# Fitting an antibody to a charged, helical surface

A surface that mixes acidic side chains with small hydrophobic patches poses an awkward chemical problem. A binder has to cover the greasy spots, yet every charge it buries along the way needs a partner to replace the water it lost. The site explored here, on the Sigma-54 factor interaction domain-containing protein from Halobacillus sp. BBL2006, spread that mixture across helices and loops.

The target sequence: MEDLLSLTQSFIDKYNDLFQMNVKVINEDAMHLLQQHTWPGNVRELEHTIEGTMNLITNEEFISIDNLPARLRKMYPDHQPLLEKGSKDGSPRTLKEKMSDMEKFYIQQTLKENNHNVSRTAKILGISRQSLQYRLRKYDL

The starting antibody Fv: VH: QVQLQQSGADLVRPGASVKLSCTASGFNITKYIIHWVKQRPEQGLEWIGRILPLEGDIKYAPKFQDKATLTADTSSNTAYLQLSSLTSEDTAVYYCGRGLYEDSWGQGTTLTVSS VL: DIVMTQSQKLMSTSVGDRVSITCKASQIVSLYLAWYQQKPGQSPKPLIYLANRRNTGVPDRFTGSGSGTDFTLTINNVQSDDLADYFCLQFYNDIWTFGAGTKLELK

The predicted pose of the binder on its target:
């Protein structure tokens, strides 16, 4: 999608006028999330997303990550820790399970943001390349 | 009220490492991009990098790729800038700030690197 | 890497004057331009976002203009409170680059 910020701002301006609102701009955190989405509906899907988001905002100056539809946020719940999930059998998660899920999540995200460059990812995570490779095998990444 | 409180002035020796802190109140840093900026005496602003703690997303300016390490501790609502292999060129005021658009910057931390 | 050039390092003016501070990007940055103000001993303060939109609390006498590579911050009816350094900032692709700054002083 070309110039996603420009399109998003155009839709914010449009729906400010239509809904009599004064949302200034999309925050960097929310923009980062929009940039990760593939937008299979392209411009039309983006417009519907911004329209729907603004229809639910009351008196906010910015569109933040919390204002975006849940389907865009499914990986990063707003009011729950990223790694708080029940165990596979429905019991409360153990500390070991929480730590492993957290570790897997951060490795996945750091790889994604660095185009799956293992050496650079290991540096960012503060571990050796060998240690990262072990974890990649451990988590089937 | 949104605030970013930075750690106090620090005096360190060349070759050492230092970890500067930036603690948020009035908001949860987990969901916000936190930027770090360096300002040497009588010079302009240099962007060091930024972190989005929720996603573990970190970007650095090329100049700081091997100098700086950004981290965050969501339990203490604090972002950190670690600087390694300090030299006199690292003597500066360091600012943390929340996002591009908001007037939410810390007061600055003065770092002096002296033999 | 994108280089931001503020050719005017120091500008002297008088209260009531109109001042224009320029900023040139080494490549097209479009909407990805902001202006920051910094007064002596203070943290940087955002003035203008998306090239020409004023942040909350910024007086109407501050106007951002330009597009592409050439940008201008215009201050109409300069006040003594406007004594500061002014920095342009590009933020294309989540990478920030500041200009070297322009210091505004009253004669």
């Amino acid at each position: 999608m070309e110039d996603l910020l420009s399109l998003t701002q155009s839709f914010i301006d449009k729906y400010n006028d239509l809904f009599q609102m004064n949302v200034k701009v999309i925050n960097e955190d929310a923009m980062h999330l929009l940039q990760q989405h593939t937008w299979p509906g392209n411009v039309r899907e983006l417009e519907h997303t911004i329209e729907g988001t603004m229809n639910l905002i009351t008196n906010e100056e910015f569109i933040s990550i919390d204002n975006l539809p849940a389907r865009l946020r499914k990986m990063y719940p707003d009011h729950q820790p990223l790694l708080e999930k029940g165990s596979k059998d429905g019991s409360p998660r153990t500390l070991k399970e929480k730590m492993s899920d957290m570790e897997k999540f951060y490795i996945q995200q750091t790889l994604k943001e660095n185009n799956h460059n293992v050496s650079r990812t290991a540096k960012i995570l503060g571990i050796s390349r060998q240690s990262l490779q072990y974890r990649l095998r451990k988590y089937d990444l | 009220q949104v605030q970013l409180q930075q750690s106090g002035a620090d005096l360190v020796r060349p070759g050492a490492s230092v970890k500067l802190s930036c603690t948020a109140s009035g908001f949860n840093i987990t969901k916000y991009i936190i930027h770090w900026v360096k300002q040497r005496p009588e010079q302009g602003l240099e962007w060091i990098g930024r972190i989005l703690p929720l996603e573990g997303d970190i970007k650095y300016a090329p100049k700081f790729q091997d100098k700086a390490t950004l981290t965050a501790d969501t339990s203490s609502n604090t972002a950190y800038l670690q600087l390694s292999s300090l030299t006199s060129e690292d003597t500066a005021v360091y600012y943390c700030g929340r996002g591009l658009y908001e007037d939410s910057w810390g007061q600055g931390t003065t770092l002096t690197v002296s033999s | 890497d994108i280089v931001m050039t503020q050719s005017q390092k120091l500008m002297s003016t008088s209260v009531g004057d109109r001042v224009s501070i320029t900023c040139k990007a080494s490549q097209i940055v479009s909407l990805y331009l902001a202006w920051y103000q910094q007064k002596p001993g203070q943290s940087p303060k955002p003035l203008i976002y998306l090239a020409n939109r004023r942040n909350t609390g910024v007086p109407d006498r501050f106007t951002g203009s330009g597009s592409g590579t050439d940008f201008t911050l215009t201050i109409n009816n300069v006040q003594s409170d406007d004594l500061a350094d002014y920095f342009c900032l590009q933020f294309y692709n989540d990478i920030w680059t500041f200009g070297a700054g322009t210091k505004l002083e009253l004669k």

All structures and effects on binding described here were computational predictions rather than measurements. The prefixes H: and L: mark the antibody's heavy and light chains, each numbered sequentially, and residues without a prefix belong to the target.

In the starting model, H:I33, H:H35 and H:L100 gathered around E28, while H:K31 formed a salt bridge with D66. CDR-H2 lay against H32, and CDR-H3 reached V25, N27 and F62. The light chain covered residues between D3 and D13, along with K24, V25 and E61. Each step was built on the best design so far, the current lead, and compared with it.

1. Relative to the starting design, H:L52F made the predicted interaction with the target stronger. Leucine at this CDR-H2 position had rested on H32, whereas phenylalanine met both H32 and D29, and the antibody shifted on the target. A broad, flat ring probably covered this stretch of helix better than a branched side chain could. The substitution was carried forward.

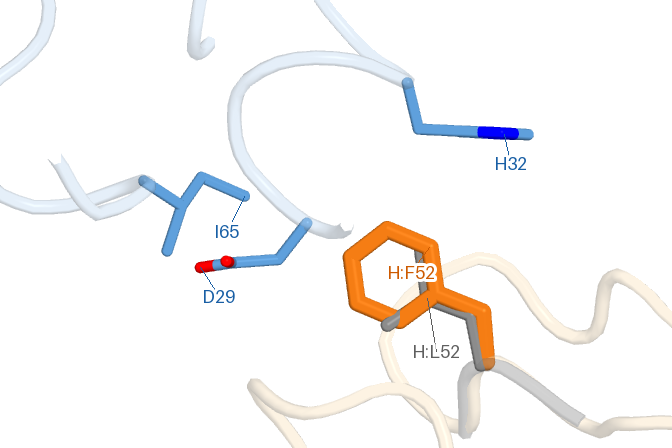
H:L52F near target residues D29, H32 and I65, with the old binder laid onto the new pose, the old side chain in gray, the new in orange and the target's residues in blue. Dashes in these pictures mark polar contacts in a single prediction; a bond that most other predictions lack is treated as absent in the text.

2. H:L100V/L:L50N/L:F91D was likely a major setback, and the lead stood. In CDR-H3, H:L100 had pressed against E28 and hydrogen-bonded to it through the backbone. L:L50 in CDR-L2 had covered L5, Q9 and V25, while L:F91 in CDR-L3 grazed L5. The variant could not be placed reliably, so its contacts were unknown. Putting polar groups beside hydrophobic L5 and V25 was a plausible cost, though no substitution was tested alone.

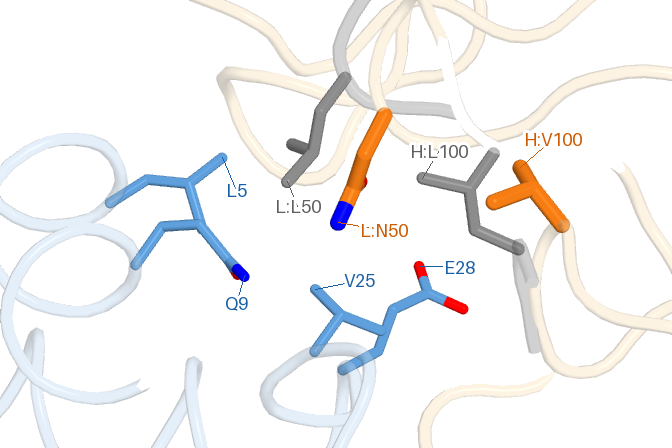
L:L50N and H:L100V laid onto the earlier design's pose, with target residues L5, Q9, V25 and E28.

3. With L:W96F installed, the antibody was predicted to be a far inferior binder, so tryptophan stayed. Both rings at this CDR-L3 position only brushed E28, and direct contacts did not explain the result. The pose moved, separating L:L31 from S6, although it also relieved a close approach between the acids L:D94 and E28. Tryptophan's bulk may have supported the surrounding loops.

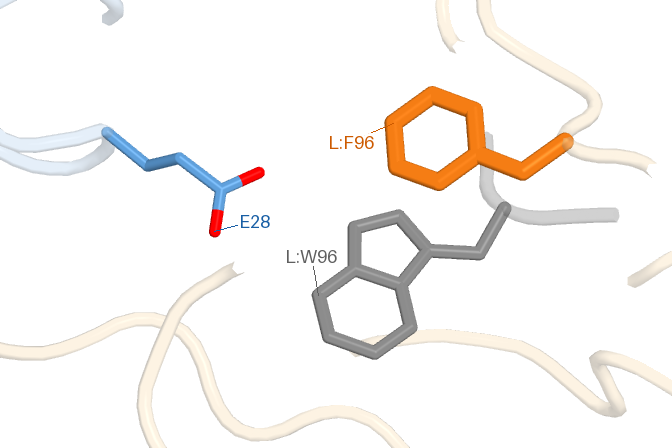
L:W96F beside target residue E28.

4. Compared with the current lead, H:F52L/H:E55K/H:E102G made the modelled interaction much weaker and was dropped. It undid the phenylalanine from step 1, replaced a CDR-H2 glutamate that hydrogen-bonded to H32 and Q36, and removed a CDR-H3 side chain that lay on F62. No dependable pose emerged. Returning to leucine probably contributed, but the shares of the other substitutions could not be separated.

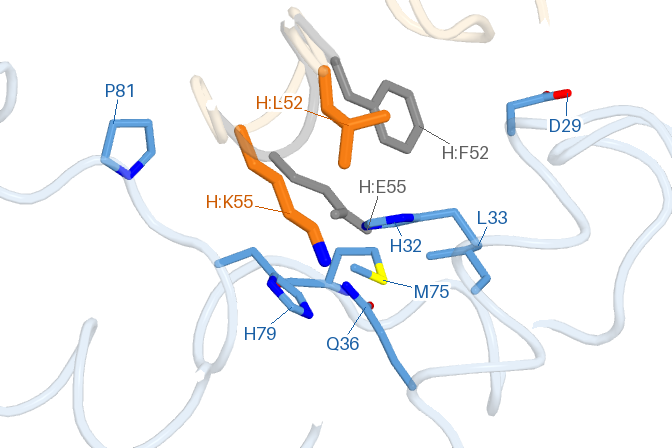
H:E55K and H:F52L laid onto the earlier design's pose, with target residues including D29, H32 and Q36.

5. H:G99A/L:R53K/L:T56A was probably a large step backward and was not kept. In CDR-L2, arginine had lain along Q9 and formed a salt bridge with D13, but lysine merely skimmed Q9 and K24. L:A56 lacked threonine's hydrogen bond to E61, and H:A99 in CDR-H3 added little contact. The antibody settled differently, gaining contacts that included a hydrogen bond from H:Y101 to E61, but losing others, including the H:L100 backbone bond to E28. Keeping the positive charge had not preserved the salt bridge in this combination.

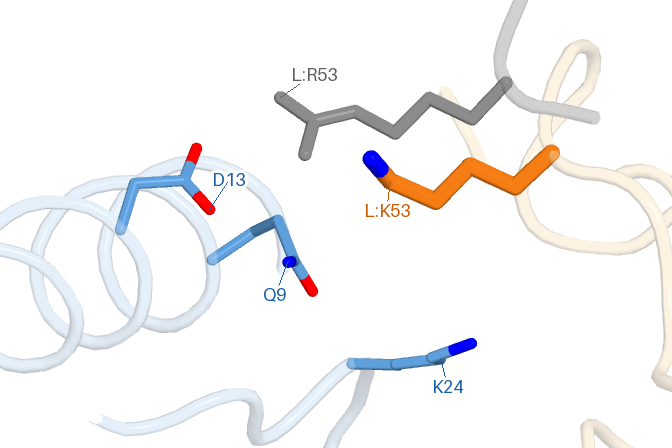
L:R53K with target residues Q9, D13 and K24.

6. Carrying H:Y101Q/L:Y32W/L:T56L, the antibody was expected to be a much poorer binder, and the lead was unchanged. H:Y101 in CDR-H3 had spanned V25, N27 and F62. L:Y32 in CDR-L1 had hydrogen-bonded to D3 and touched L5, and L:T56 had bonded to E61. The variant had no trustworthy placement. Each substitution removed a hydroxyl, and glutamine also gave up a ring, so both polar pairing and packing may have suffered.

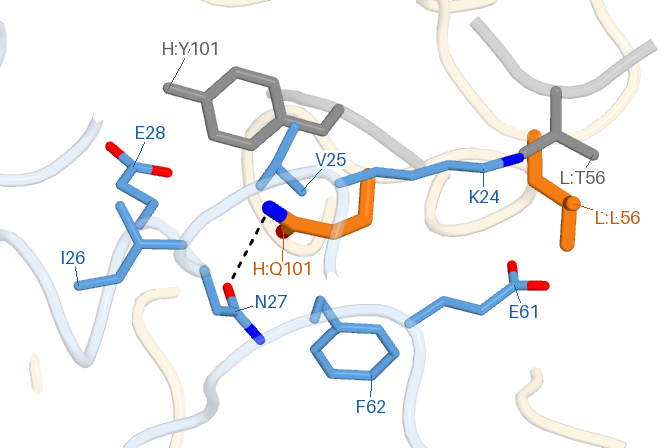
H:Y101Q and L:T56L with target residues including V25, N27, E61 and F62.

7. Relative to the current lead, H:E55R/H:G56N/L:D94E strengthened the computed interaction. In a shifted pose, H:R55 traded glutamate's hydrogen bonds for packing against H32 and Y76 and bonds to the backbone of Y76 and P77. Arginine suits such a role because it can donate hydrogen bonds to carbonyls. H:N56 reached H79, where glycine had made no lasting contact, and neighbouring H:L54 picked up I65 and D78. In CDR-L3, L:D94 had sat near the like charge of E28, whereas glutamate lightly touched Q35. Wider CDR-H2 contact and reduced repulsion could both have helped, and all three substitutions entered the lead.

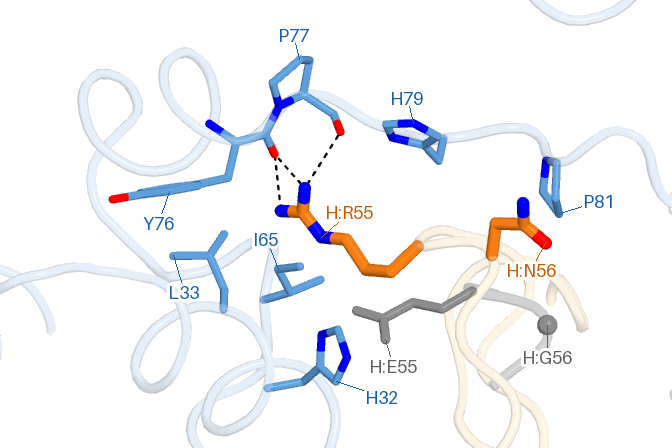
H:E55R and H:G56N with target residues including H32, Y76, P77 and H79.

8. H:N56S/L:S30E/L:Y32N was likely an improvement, and it became the current lead. Serine kept the contact with H79, hydrogen-bonded to its backbone and also met L82, suggesting that a short polar side chain fitted well there. In CDR-L1, L:E30 made fuller contact with D3 despite their shared charge, while L:N32 kept the hydrogen bond to D3 but let go of L5. Elsewhere, H:R55 gained a salt bridge with D78, and L:E94 replaced H:D57 as a hydrogen-bond partner for H32. The credit belonged to the set as a whole.

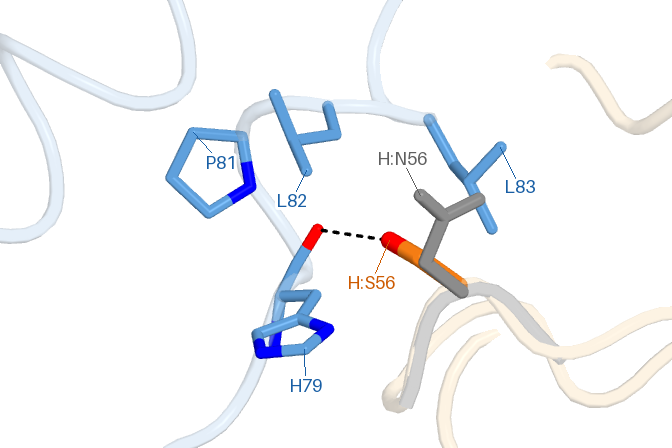
H:N56S with target residues H79, P81, L82 and L83.

9. With H:P53L/H:R55K/L:N32Y in place, the antibody was predicted to be a roughly equivalent binder, so the lead was retained. Lysine preserved the D78 salt bridge and the bonds to the Y76 and P77 backbone, but lost arginine's bond to Q36 and its packing against Y76. The restored tyrosine regained L5, and L:N55 found a hydrogen bond to K24. In CDR-H2, H:L53 stayed at the fringe, as proline had. Small gains and losses may have cancelled, or simply mattered little.

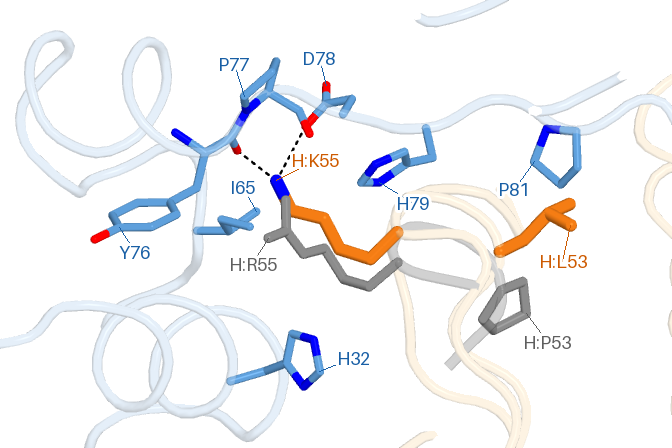
H:R55K and H:P53L with target residues including H32, Y76, P77, D78 and H79.

10. Against the current lead, H:R55K alone left the modelled interaction neither clearly stronger nor weaker, and arginine stayed. Lysine held on to D78 and the Y76 backbone while giving up H32, Q36, P77 and H79. Those extra contacts were apparently dispensable in this setting, where a long, positive hydrogen-bond donor seemed sufficient.

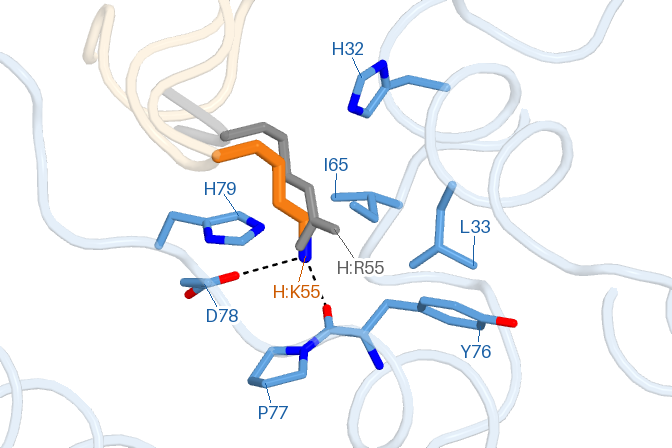
H:R55K with target residues including H32, Y76 and D78.

11. H:F52Y/H:Y101V/L:R53Q was likely a severe setback and was discarded. H:Y52 covered D29 and H32 as phenylalanine had. Valine kept V25 and F62 but no longer reached N27, and neutral L:Q53 left Q9 and the D13 salt bridge for V25. Despite new hydrogen bonds from H:D57 and L:Y49, some CDR-H2 packing disappeared, as did the H:L100 backbone bond to E28. Step 5 had lost the same links to D13 and E28, which suggested that they mattered without proving it.

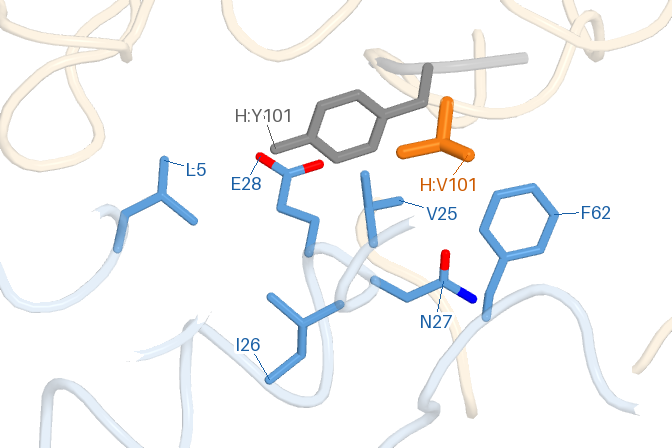
H:Y101V with target residues including V25, N27, E28 and F62.

12. With H:F52Y/H:Y101P/H:E102I installed, the antibody was computed to be a far worse binder, and the lead held. The original residues had covered D29 and H32 from CDR-H2, and V25, N27 and F62 from CDR-H3. The variant's pose was too uncertain for comparison. Proline removes the aromatic ring and constrains the backbone, so a distorted CDR-H3 was one reasonable explanation.

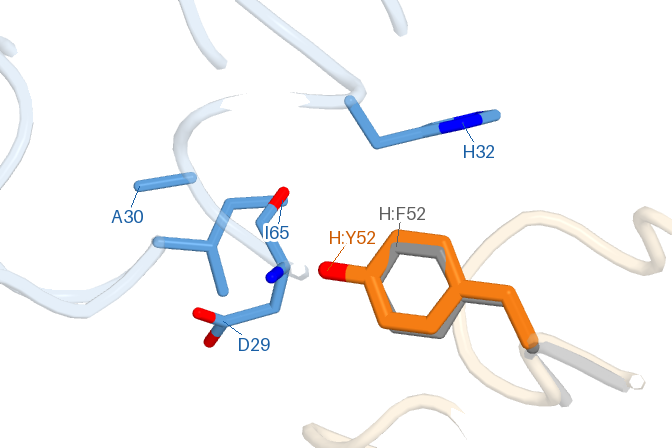
H:F52Y laid onto the earlier design's pose, with target residues D29, A30, H32 and I65.

13. Relative to the current lead, H:R55K/H:E102G/L:E94D greatly weakened the predicted interaction and was set aside. Lysine again paired with D78, but H:G102 lost F62, the shorter L:D94 lost its hydrogen bond and packing with H32, and L:Y49 came off K24. Because lysine alone had been tolerated, suspicion fell on the other two substitutions, singly or together. Glycine may also have made CDR-H3 floppier.

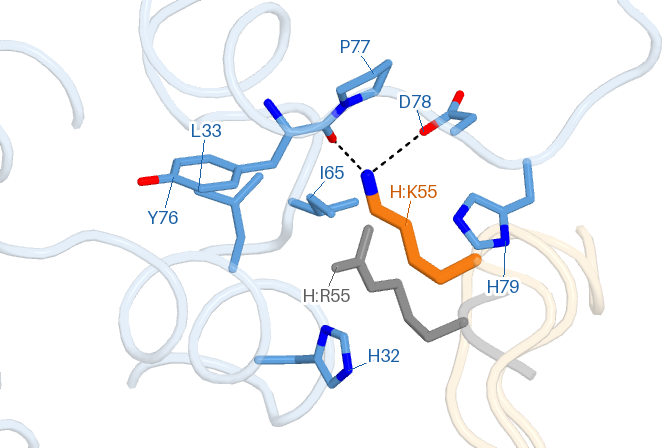
H:R55K with target residues including H32, Y76, P77 and D78.

14. H:P53T/H:R55K/L:N32Y was likely a wash and was not adopted. Threonine made no persistent contact where proline had made only glancing ones. Lysine kept H32, D78 and the Y76 and P77 backbone. L:Y32 still hydrogen-bonded to D3 and added packing on D3 and L5, while L:E30 lost its contact with D3. As in step 9, these positions seemed to allow some variety.

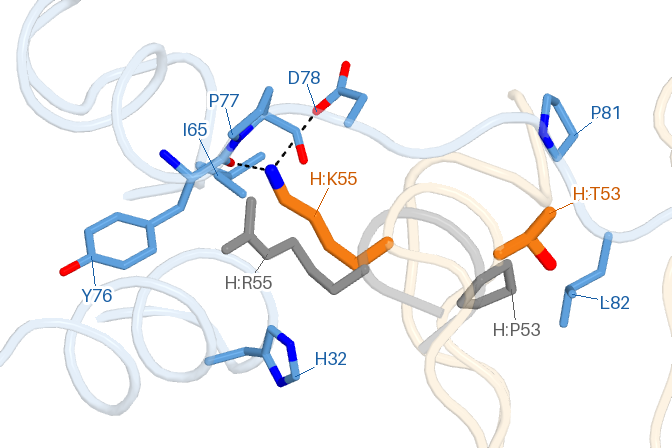
H:R55K and H:P53T with target residues including H32, Y76, P77 and D78.

The best design overall came from step 8. It differed from the start by H:L52F/H:E55R/H:G56S/L:S30E/L:Y32N/L:D94E and was predicted to bind far better, with a confidently modelled interface.

Its sequence: VH: QVQLQQSGADLVRPGASVKLSCTASGFNITKYIIHWVKQRPEQGLEWIGRIFPLRSDIKYAPKFQDKATLTADTSSNTAYLQLSSLTSEDTAVYYCGRGLYEDSWGQGTTLTVSS VL: DIVMTQSQKLMSTSVGDRVSITCKASQIVELNLAWYQQKPGQSPKPLIYLANRRNTGVPDRFTGSGSGTDFTLTINNVQSDDLADYFCLQFYNEIWTFGAGTKLELK

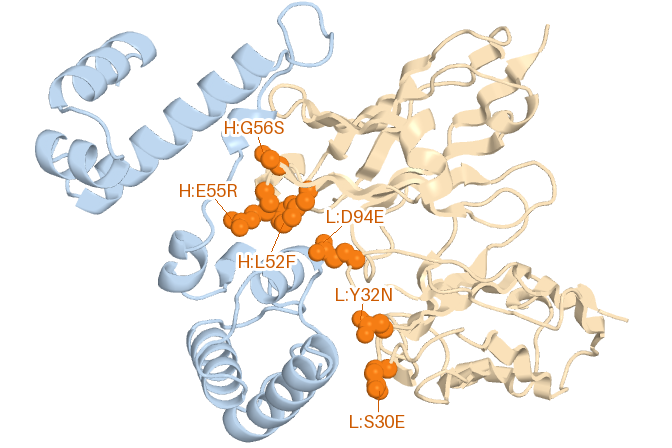
The whole final complex, with the target in pale blue, the binder in pale orange and the side chains that differ from the start as orange spheres.

For this target, the predictions favored a CDR-H2 that reached from the helix bearing D29 and H32 to the loop running from Y76 to H79. That meant phenylalanine at H:52, the only gain traced to a single substitution, with arginine or lysine at H:55 facing D78 and a small polar residue at H:56 beside H79. Glutamate at L:94 had the length to reach H32, while L:32 could bond to D3 as either asparagine or tyrosine.

They also favored keeping the original core: H:I33, H:H35 and H:L100 around E28, H:K31 against D66, aromatic H:Y101 and the long side chain of H:E102 on F62, hydrophobic L:L50 over L5 and V25, L:R53 paired with D13, and the L:T56 hydroxyl near E61. The clearest change to avoid was shrinking L:W96 to phenylalanine, despite its scant contact. Trimming CDR-H3 side chains or disturbing the CDR-L2 contacts also looked risky, although that evidence came only from combined substitutions.